# Interface mutations in a minibinder against an AfsR/SARP family regulator

The binder covers a surface formed by two loops and the adjoining helix ends of its target, an AfsR/SARP family transcriptional regulator from the Terrabacteria group. The patch is hydrophobic in the middle and charged at its edges. All structures described here are computed models of the complex, and all outcomes are predictions drawn from them rather than measurements.

Target sequence: HETVIAEIERALRAAPLREQLWGQLMIALDRSHRTADAVVAFRRAEAVLRTELGVAPSRYLRDIEASLYTGTVNRAVSLVAM

Starting 65-residue binder: SINSEKVLKYVDTANAAETYNLVSAIIYTAGKSAKDLLYKIAEIVAEKGDPDSIDLAESIIEELQ

In silico complex, binder last:
Amino acid sequence: HETVIAEIERALRAAPLREQLWGQLMIALDRSHRTADAVVAFRRAEAVLRTELGVAPSRYLRDIEASLYTGTVNRAVSLVAM
Amino acid sequence: SINSEKVLKYVDTANAAETYNLVSAIIYTAGKSAKDLLYKIAEIVAEKGDPDSIDLAESIIEELQ
């Protein structure tokens, strides 16, 4: 997991506007039990997107962020139960 | 506000999936005020010529009318 995180972070330094890389980073951090760091990664993605393009994160990133909040991960991901 | 110049530069080199996500973010961010930018994106995307890009350009135009 740590090697994957480092590789994704390197890719993001070269391509900071690619939301798929940010999403992969958030998922990798959460899988490594670093959920707080995954939330920080979302905020960094939001800041870069707003600064460089003037846009909010897309639904792809927003859905991943929603799944990170403690106690609601399975409920948020399992939209059918709602 | 949306940085139209940087958005268009991003679209020049982005694939269809990346462009779709950006278009959806533009609509979410700016709604109807983004109409002129979305027309320009559709033009760039259509010029790429591959089937996925042509489908995306048609979808953008459909959303605008």

At the outset, binder Ile2, Asn3, Val7 and Tyr10 cover target Leu17, Leu53 and Val55, while the binder's second helix runs along the target stretch from Val55 to Arg62. Each round mutates the parent, meaning the best binder so far.

## Round 1. Tyr10→Asp

Binder Tyr10, in helix 1, rests against target Leu17. Replacing it with Asp is predicted to impair binding severely, and the parent is kept. The variant cannot be placed reliably on the target. A short carboxylate is probably a poor substitute for an aromatic ring beside leucine.

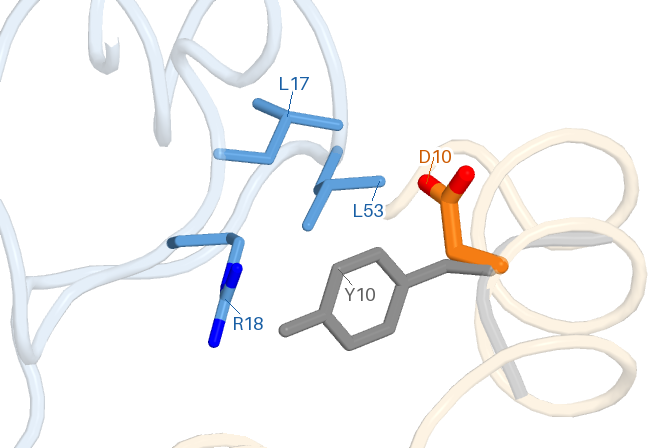
Tyr10→Asp overlaid on the parent's pose near target Leu17, Arg18 and Leu53, with the old side chain gray, the new one orange and target residues blue. Only one of the repeated predictions is pictured each time, with dashes for its possible hydrogen bonds; the text follows the consensus of the predictions, so the two can differ.

## Round 2. Asn3→Trp

In the binder's N-terminal loop, Asn3 contacts target Leu53, and their backbones share a hydrogen bond. With Trp here, the modelled interaction gets much weaker, and the mutation is dropped. No dependable binding geometry emerges, so the cause is unclear, though the indole may be too bulky for such a close approach.

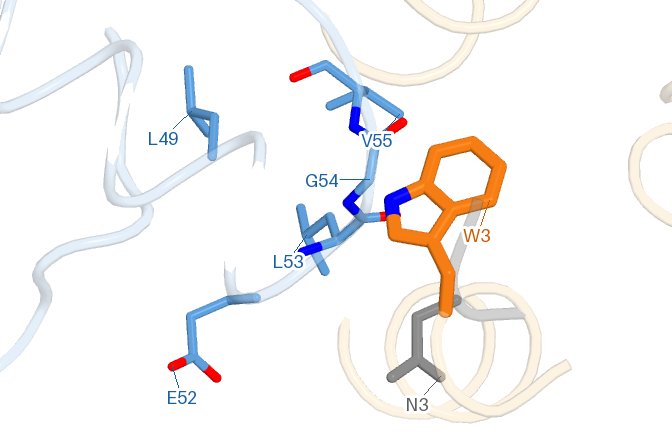
Asn3→Trp superimposed on the parent's pose, beside target Glu52, Leu53 and Val55.

## Round 3. Ser24→Asp

Binder Ser24, in helix 2, only grazes target Ser58. The predicted effect of Asp is strongly positive, and this variant becomes the parent. Asp24 lies against target Arg59, hydrogen-bonds to its backbone and forms salt bridges with both Arg59 and Arg62. The gain likely comes from giving this basic edge of the site a complementary charge.

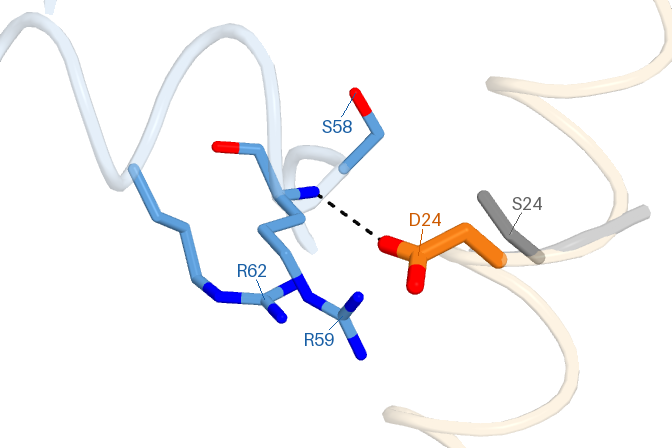
Ser24→Asp with target Ser58, Arg59 and Arg62.

## Round 4. Thr29→Gln

Thr29, in binder helix 2, touches target Val55 and hydrogen-bonds to the backbone of Ala56. Gln is predicted to be damaging and is not retained. It keeps both interactions and adds a hydrogen bond to the target Gly54 backbone, while binder Leu22 meets Val55. However, binder Asp24, Ala25 and Tyr28 lose their respective links to target Arg62, Val55 and Ala56. Fitting the longer side chain may shift the helix.

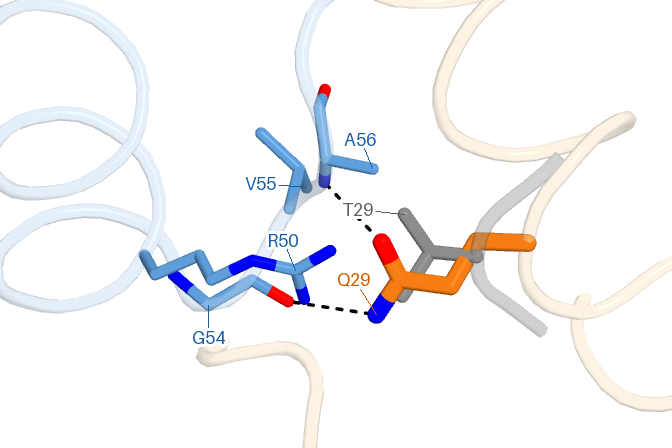
Thr29→Gln with target Arg50, Gly54, Val55 and Ala56.

## Round 5. Asn3→Leu, Tyr10→Trp and Tyr28→Arg

Binder Asn3 and Tyr10 contact target Leu53 and Leu17, respectively, and Tyr28 in helix 2 lies across target Ala56 and Arg62. Together the mutations have a strongly negative predicted effect, so the parent stands. Leu3 and Trp10 preserve the earlier contacts, but Arg28 sits near target Arg59 and Arg62, and binder Asp24 loses its salt bridge to Arg62. Charge repulsion is a plausible cause, although no mutation is isolated.

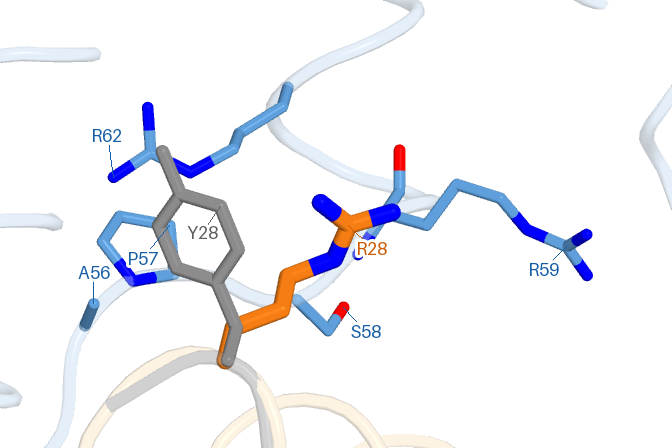
Tyr28→Arg with target Ala56, Arg59 and Arg62.

## Round 6. Asn3→Leu, Tyr10→Trp and Asp24→Tyr

The same mutations facing target Leu53 and Leu17 now accompany replacement of binder Asp24, the partner of target Arg59 and Arg62. The set is predicted to be highly damaging and is discarded. The model finds no trustworthy placement for the binder. Losing the carboxylate probably contributes, but Leu3 and Trp10 may share responsibility, here as in round 5.

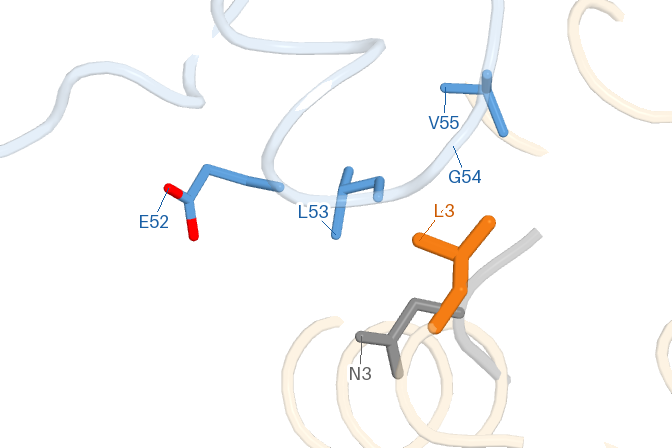
Asn3→Leu laid over the parent's pose, near target Glu52, Leu53, Gly54 and Val55.

## Round 7. Lys6→Ser, Leu22→Phe and Tyr28→Gln

Lys6, in binder helix 1, forms a salt bridge with target Glu52. In helix 2, Leu22 brushes target Leu53 and Val55, and Tyr28 covers target Ala56 and Arg62. The modelled interaction becomes far weaker, leaving the parent unchanged. With the binder's position uncertain, the lost charge, added bulk and missing ring cannot be told apart as causes.

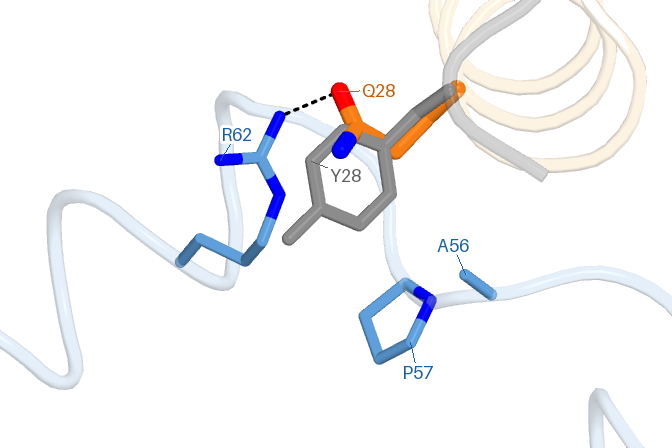
Tyr28→Gln with target Ala56, Pro57 and Arg62.

## Round 8. Lys35→Val

Lys35 lies in binder helix 3 and has no persistent contact with the target. Val is predicted to be tolerated, with no clear gain, and is not adopted. It also stays out of the interface, which likely explains the neutral result.

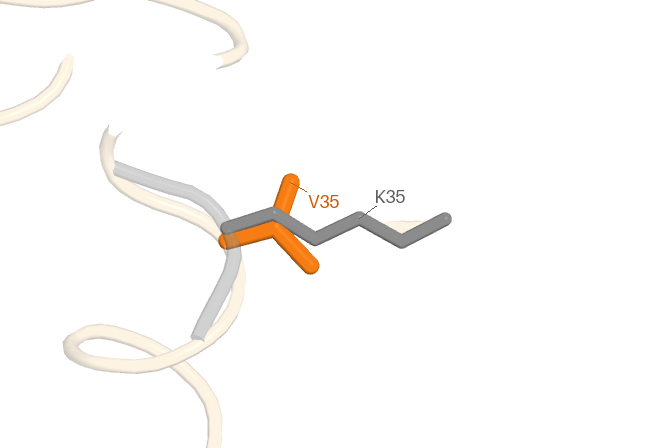
Lys35→Val, with no target residue near enough to be drawn.

## Round 9. Ile2→Ala

Ile2, in the binder's N-terminal loop, leans on target Val55. Shortening it to Ala is predicted to impair binding greatly, so Ile stays. Ala2 makes no lasting target contact, and new contacts from binder Lys6 to target Glu52 and binder Leu22 to target Val55 do not compensate. The position appears to need enough hydrophobic reach to cover Val55.

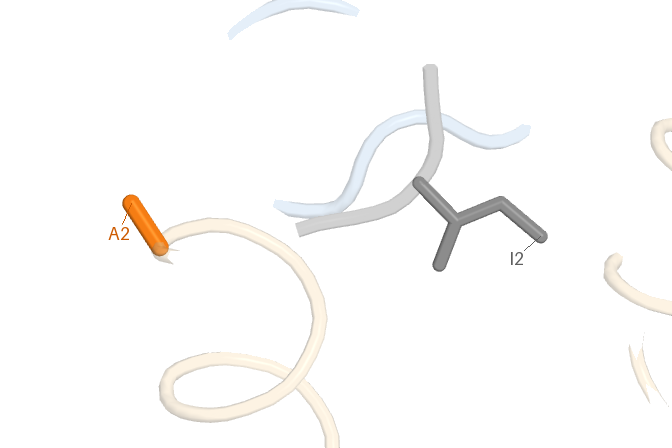
Ile2→Ala with the parent laid onto the variant's pose and no target residue within drawing range.

## Round 10. Asn21→Phe, Ala25→Gly and Ile26→Asn

All three positions are in binder helix 2. Asn21 lightly touches target Glu19, Ser58 and Tyr60, Ala25 nestles against target Val55 and Ser58, and Ile26 skims Val55. The combined predicted effect is strongly negative, and the parent is retained. No reliable complex is available to explain it, though Gly generally destabilizes helices and both Gly and Asn remove hydrophobic surface.

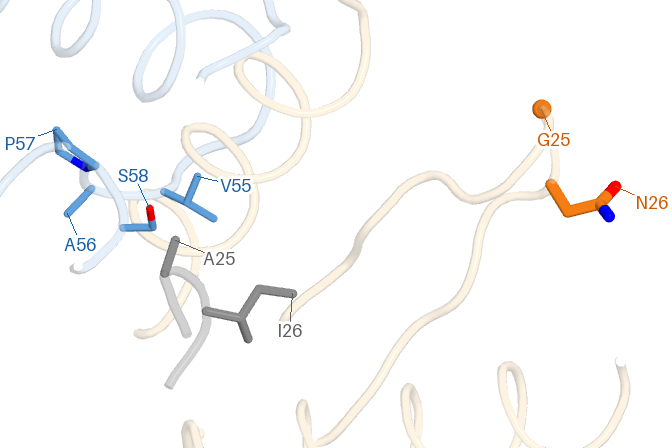
Ala25→Gly and Ile26→Asn overlaid on the parent's pose, beside target Val55 through Ser58.

## Round 11. Tyr28→Met

Binder Tyr28, which spans target Ala56 and Arg62, is now mutated alone. Met makes the modelled interaction much weaker and is rejected. It still reaches Arg62 but no longer Ala56, and binder Asp24 loses its salt bridge to Arg62. In this parent, the ring may help hold that arginine in place better than a flexible chain can.

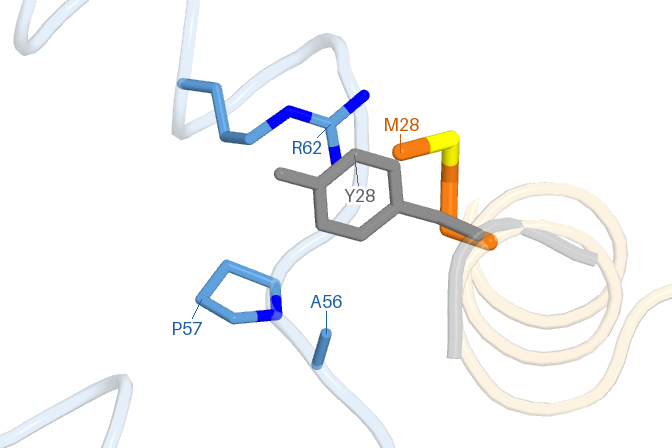
Tyr28→Met with target Ala56, Pro57 and Arg62.

## Round 12. Ile2→Phe, Ala25→Val and Ile26→Leu

Binder Ile2, Ala25 and, marginally, Ile26 all meet target Val55, with Ala25 also touching Ser58. These mutations are predicted to be very damaging, and none is kept. Phe2 and Leu26 make only glancing contact, and Val25 meets target Ala56 and Ser58 but not Val55. Binder Lys6 and Leu22 gain contacts, but Asp24 loses its bonds to the target Arg59 backbone and Arg62, and Tyr28 leaves Ala56. Extra bulk may unseat helix 2, though the individual effects are unresolved.

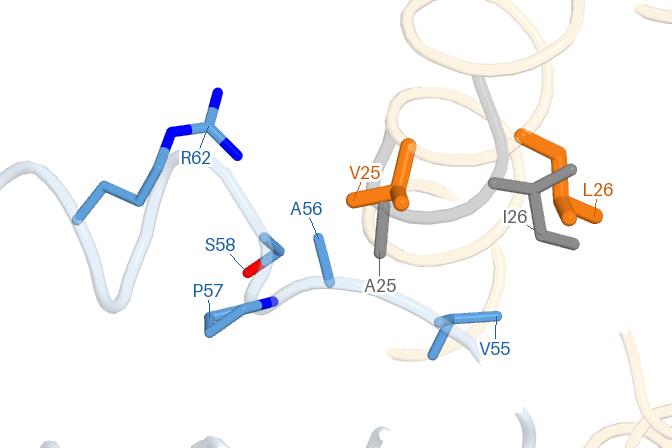
Ala25→Val and Ile26→Leu with target Val55, Ala56, Ser58 and Arg62.

## Round 13. Asn15→Pro, Glu18→Asp and Ile26→Val

Binder Asn15, in the loop before helix 2, has no stable target contact. Within that helix, Glu18 forms a salt bridge with target Arg18, and Ile26 skims target Val55. The combination is predicted to improve binding, and all three mutations enter the parent.

Asp18 keeps the salt bridge, lies against target Arg18 and Gln20, and hydrogen-bonds to the backbone of Glu19 and Gln20. Binder Tyr10 gains a hydrogen bond to the target Leu17 backbone, and binder Ala17 and Asn21 settle against target Gln20 and Glu19, although Asp24 loses its bridge to target Arg62. Pro15 and Val26 touch the target only faintly. The shorter acid may draw the helix closer and Pro may stiffen the loop, but no mutation can be credited alone.

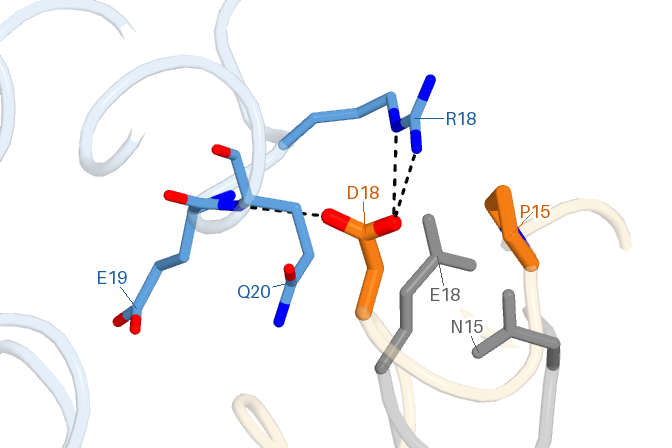
Glu18→Asp and Asn15→Pro with target Arg18, Glu19 and Gln20.

## Round 14. Asn21→Glu

Binder Asn21 now contacts target Glu19 and Tyr60 and hydrogen-bonds to Gln20. Glu has a large negative predicted effect, so Asn remains. The new side chain still touches Glu19 and Tyr60, placing acid beside acid. Binder Asp18 loses its hydrogen bonds to the target backbone, and Asp24 its bridge to target Arg59, suggesting that repulsion disturbs the neighbouring interactions.

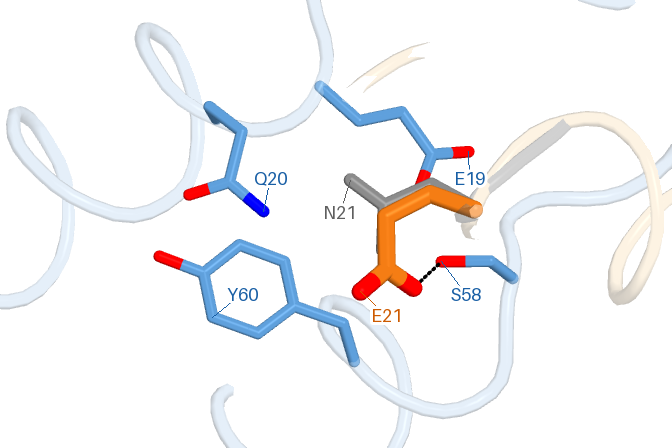
Asn21→Glu with target Glu19, Gln20, Ser58 and Tyr60.

## Round 15. Tyr28→Ile

Binder Tyr28 still rests on target Ala56 and Arg62. With Ile, the modelled interaction is essentially unchanged, and the parent keeps Tyr. Ile28 contacts target Ser58 instead, so a ring is not indispensable. The contrast with Met may reflect side-chain shape or the different parent, which has no bridge from Asp24 to target Arg62 to lose.

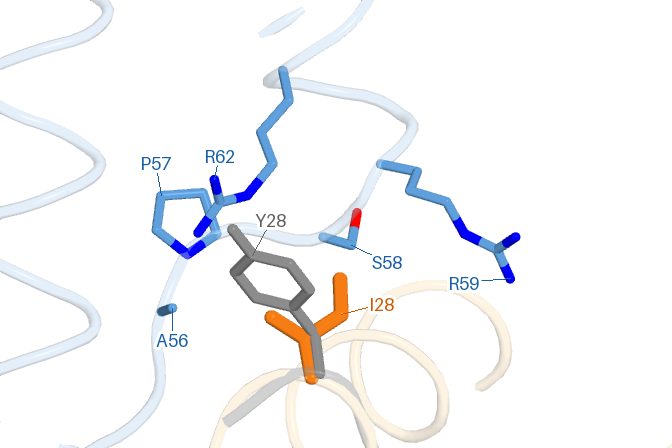
Tyr28→Ile with target Ala56, Ser58, Arg59 and Arg62.

## Round 16. Lys6→Arg

Binder Lys6 pairs with target Glu52. Arg is predicted to be tolerated without clear benefit and is not carried forward. It preserves the salt bridge and adds a hydrogen bond to the Glu52 backbone, while binder Asp24 loses its bridge to target Arg59. The gain and loss may offset each other.

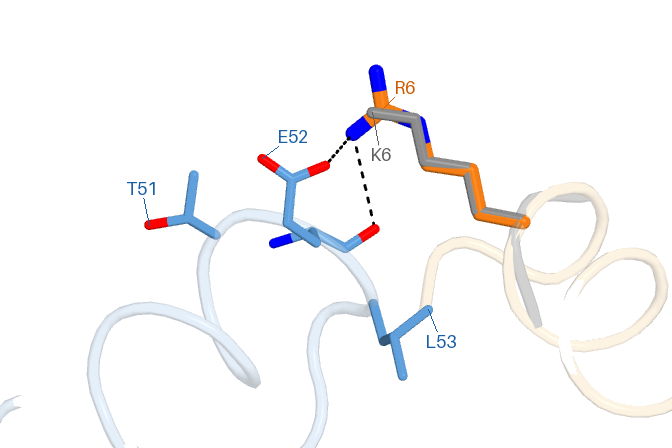
Lys6→Arg with target Thr51, Glu52 and Leu53.

## Final design and target preferences

The best design comes from round 13 and carries Asn15→Pro, Glu18→Asp, Ser24→Asp and Ile26→Val. Its interface is modelled with confidence, and its predicted binding is far better than that of the starting binder.

Final sequence: SINSEKVLKYVDTAPAADTYNLVDAVIYTAGKSAKDLLYKIAEIVAEKGDPDSIDLAESIIEELQ

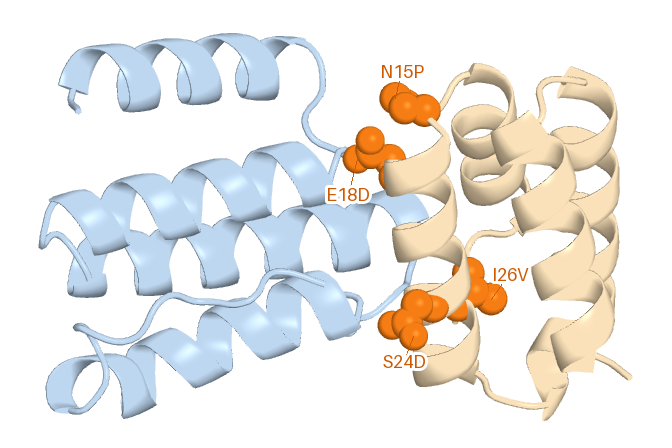
The final complex, with the target pale blue, the binder pale orange and side chains that differ from the start as orange spheres.

The predictions favor close-fitting nonpolar cover for target Leu17, Leu53 and Val55, supplied by binder Ile2, Val7, Tyr10 and a small Ala25. Binder Asn3 and Thr29 add hydrogen bonds to the target backbone. At the edges, they favor complementary charges: Asp24 beside target Arg59, the clearest single gain; Asp18 beside target Arg18, introduced together with Pro15 and Val26; and Lys or Arg at position 6 opposite target Glu52. Neutral, polar Asn suits binder position 21, and either Tyr or Ile suits position 28 in the final design.

The models disfavor an acid at binder position 10 or 21, shortening Ile2, and introducing Trp3, Met28 or Gln29. Evidence from combined mutations also cautions, less firmly, against a positive charge at position 28 and extra bulk around target Val55.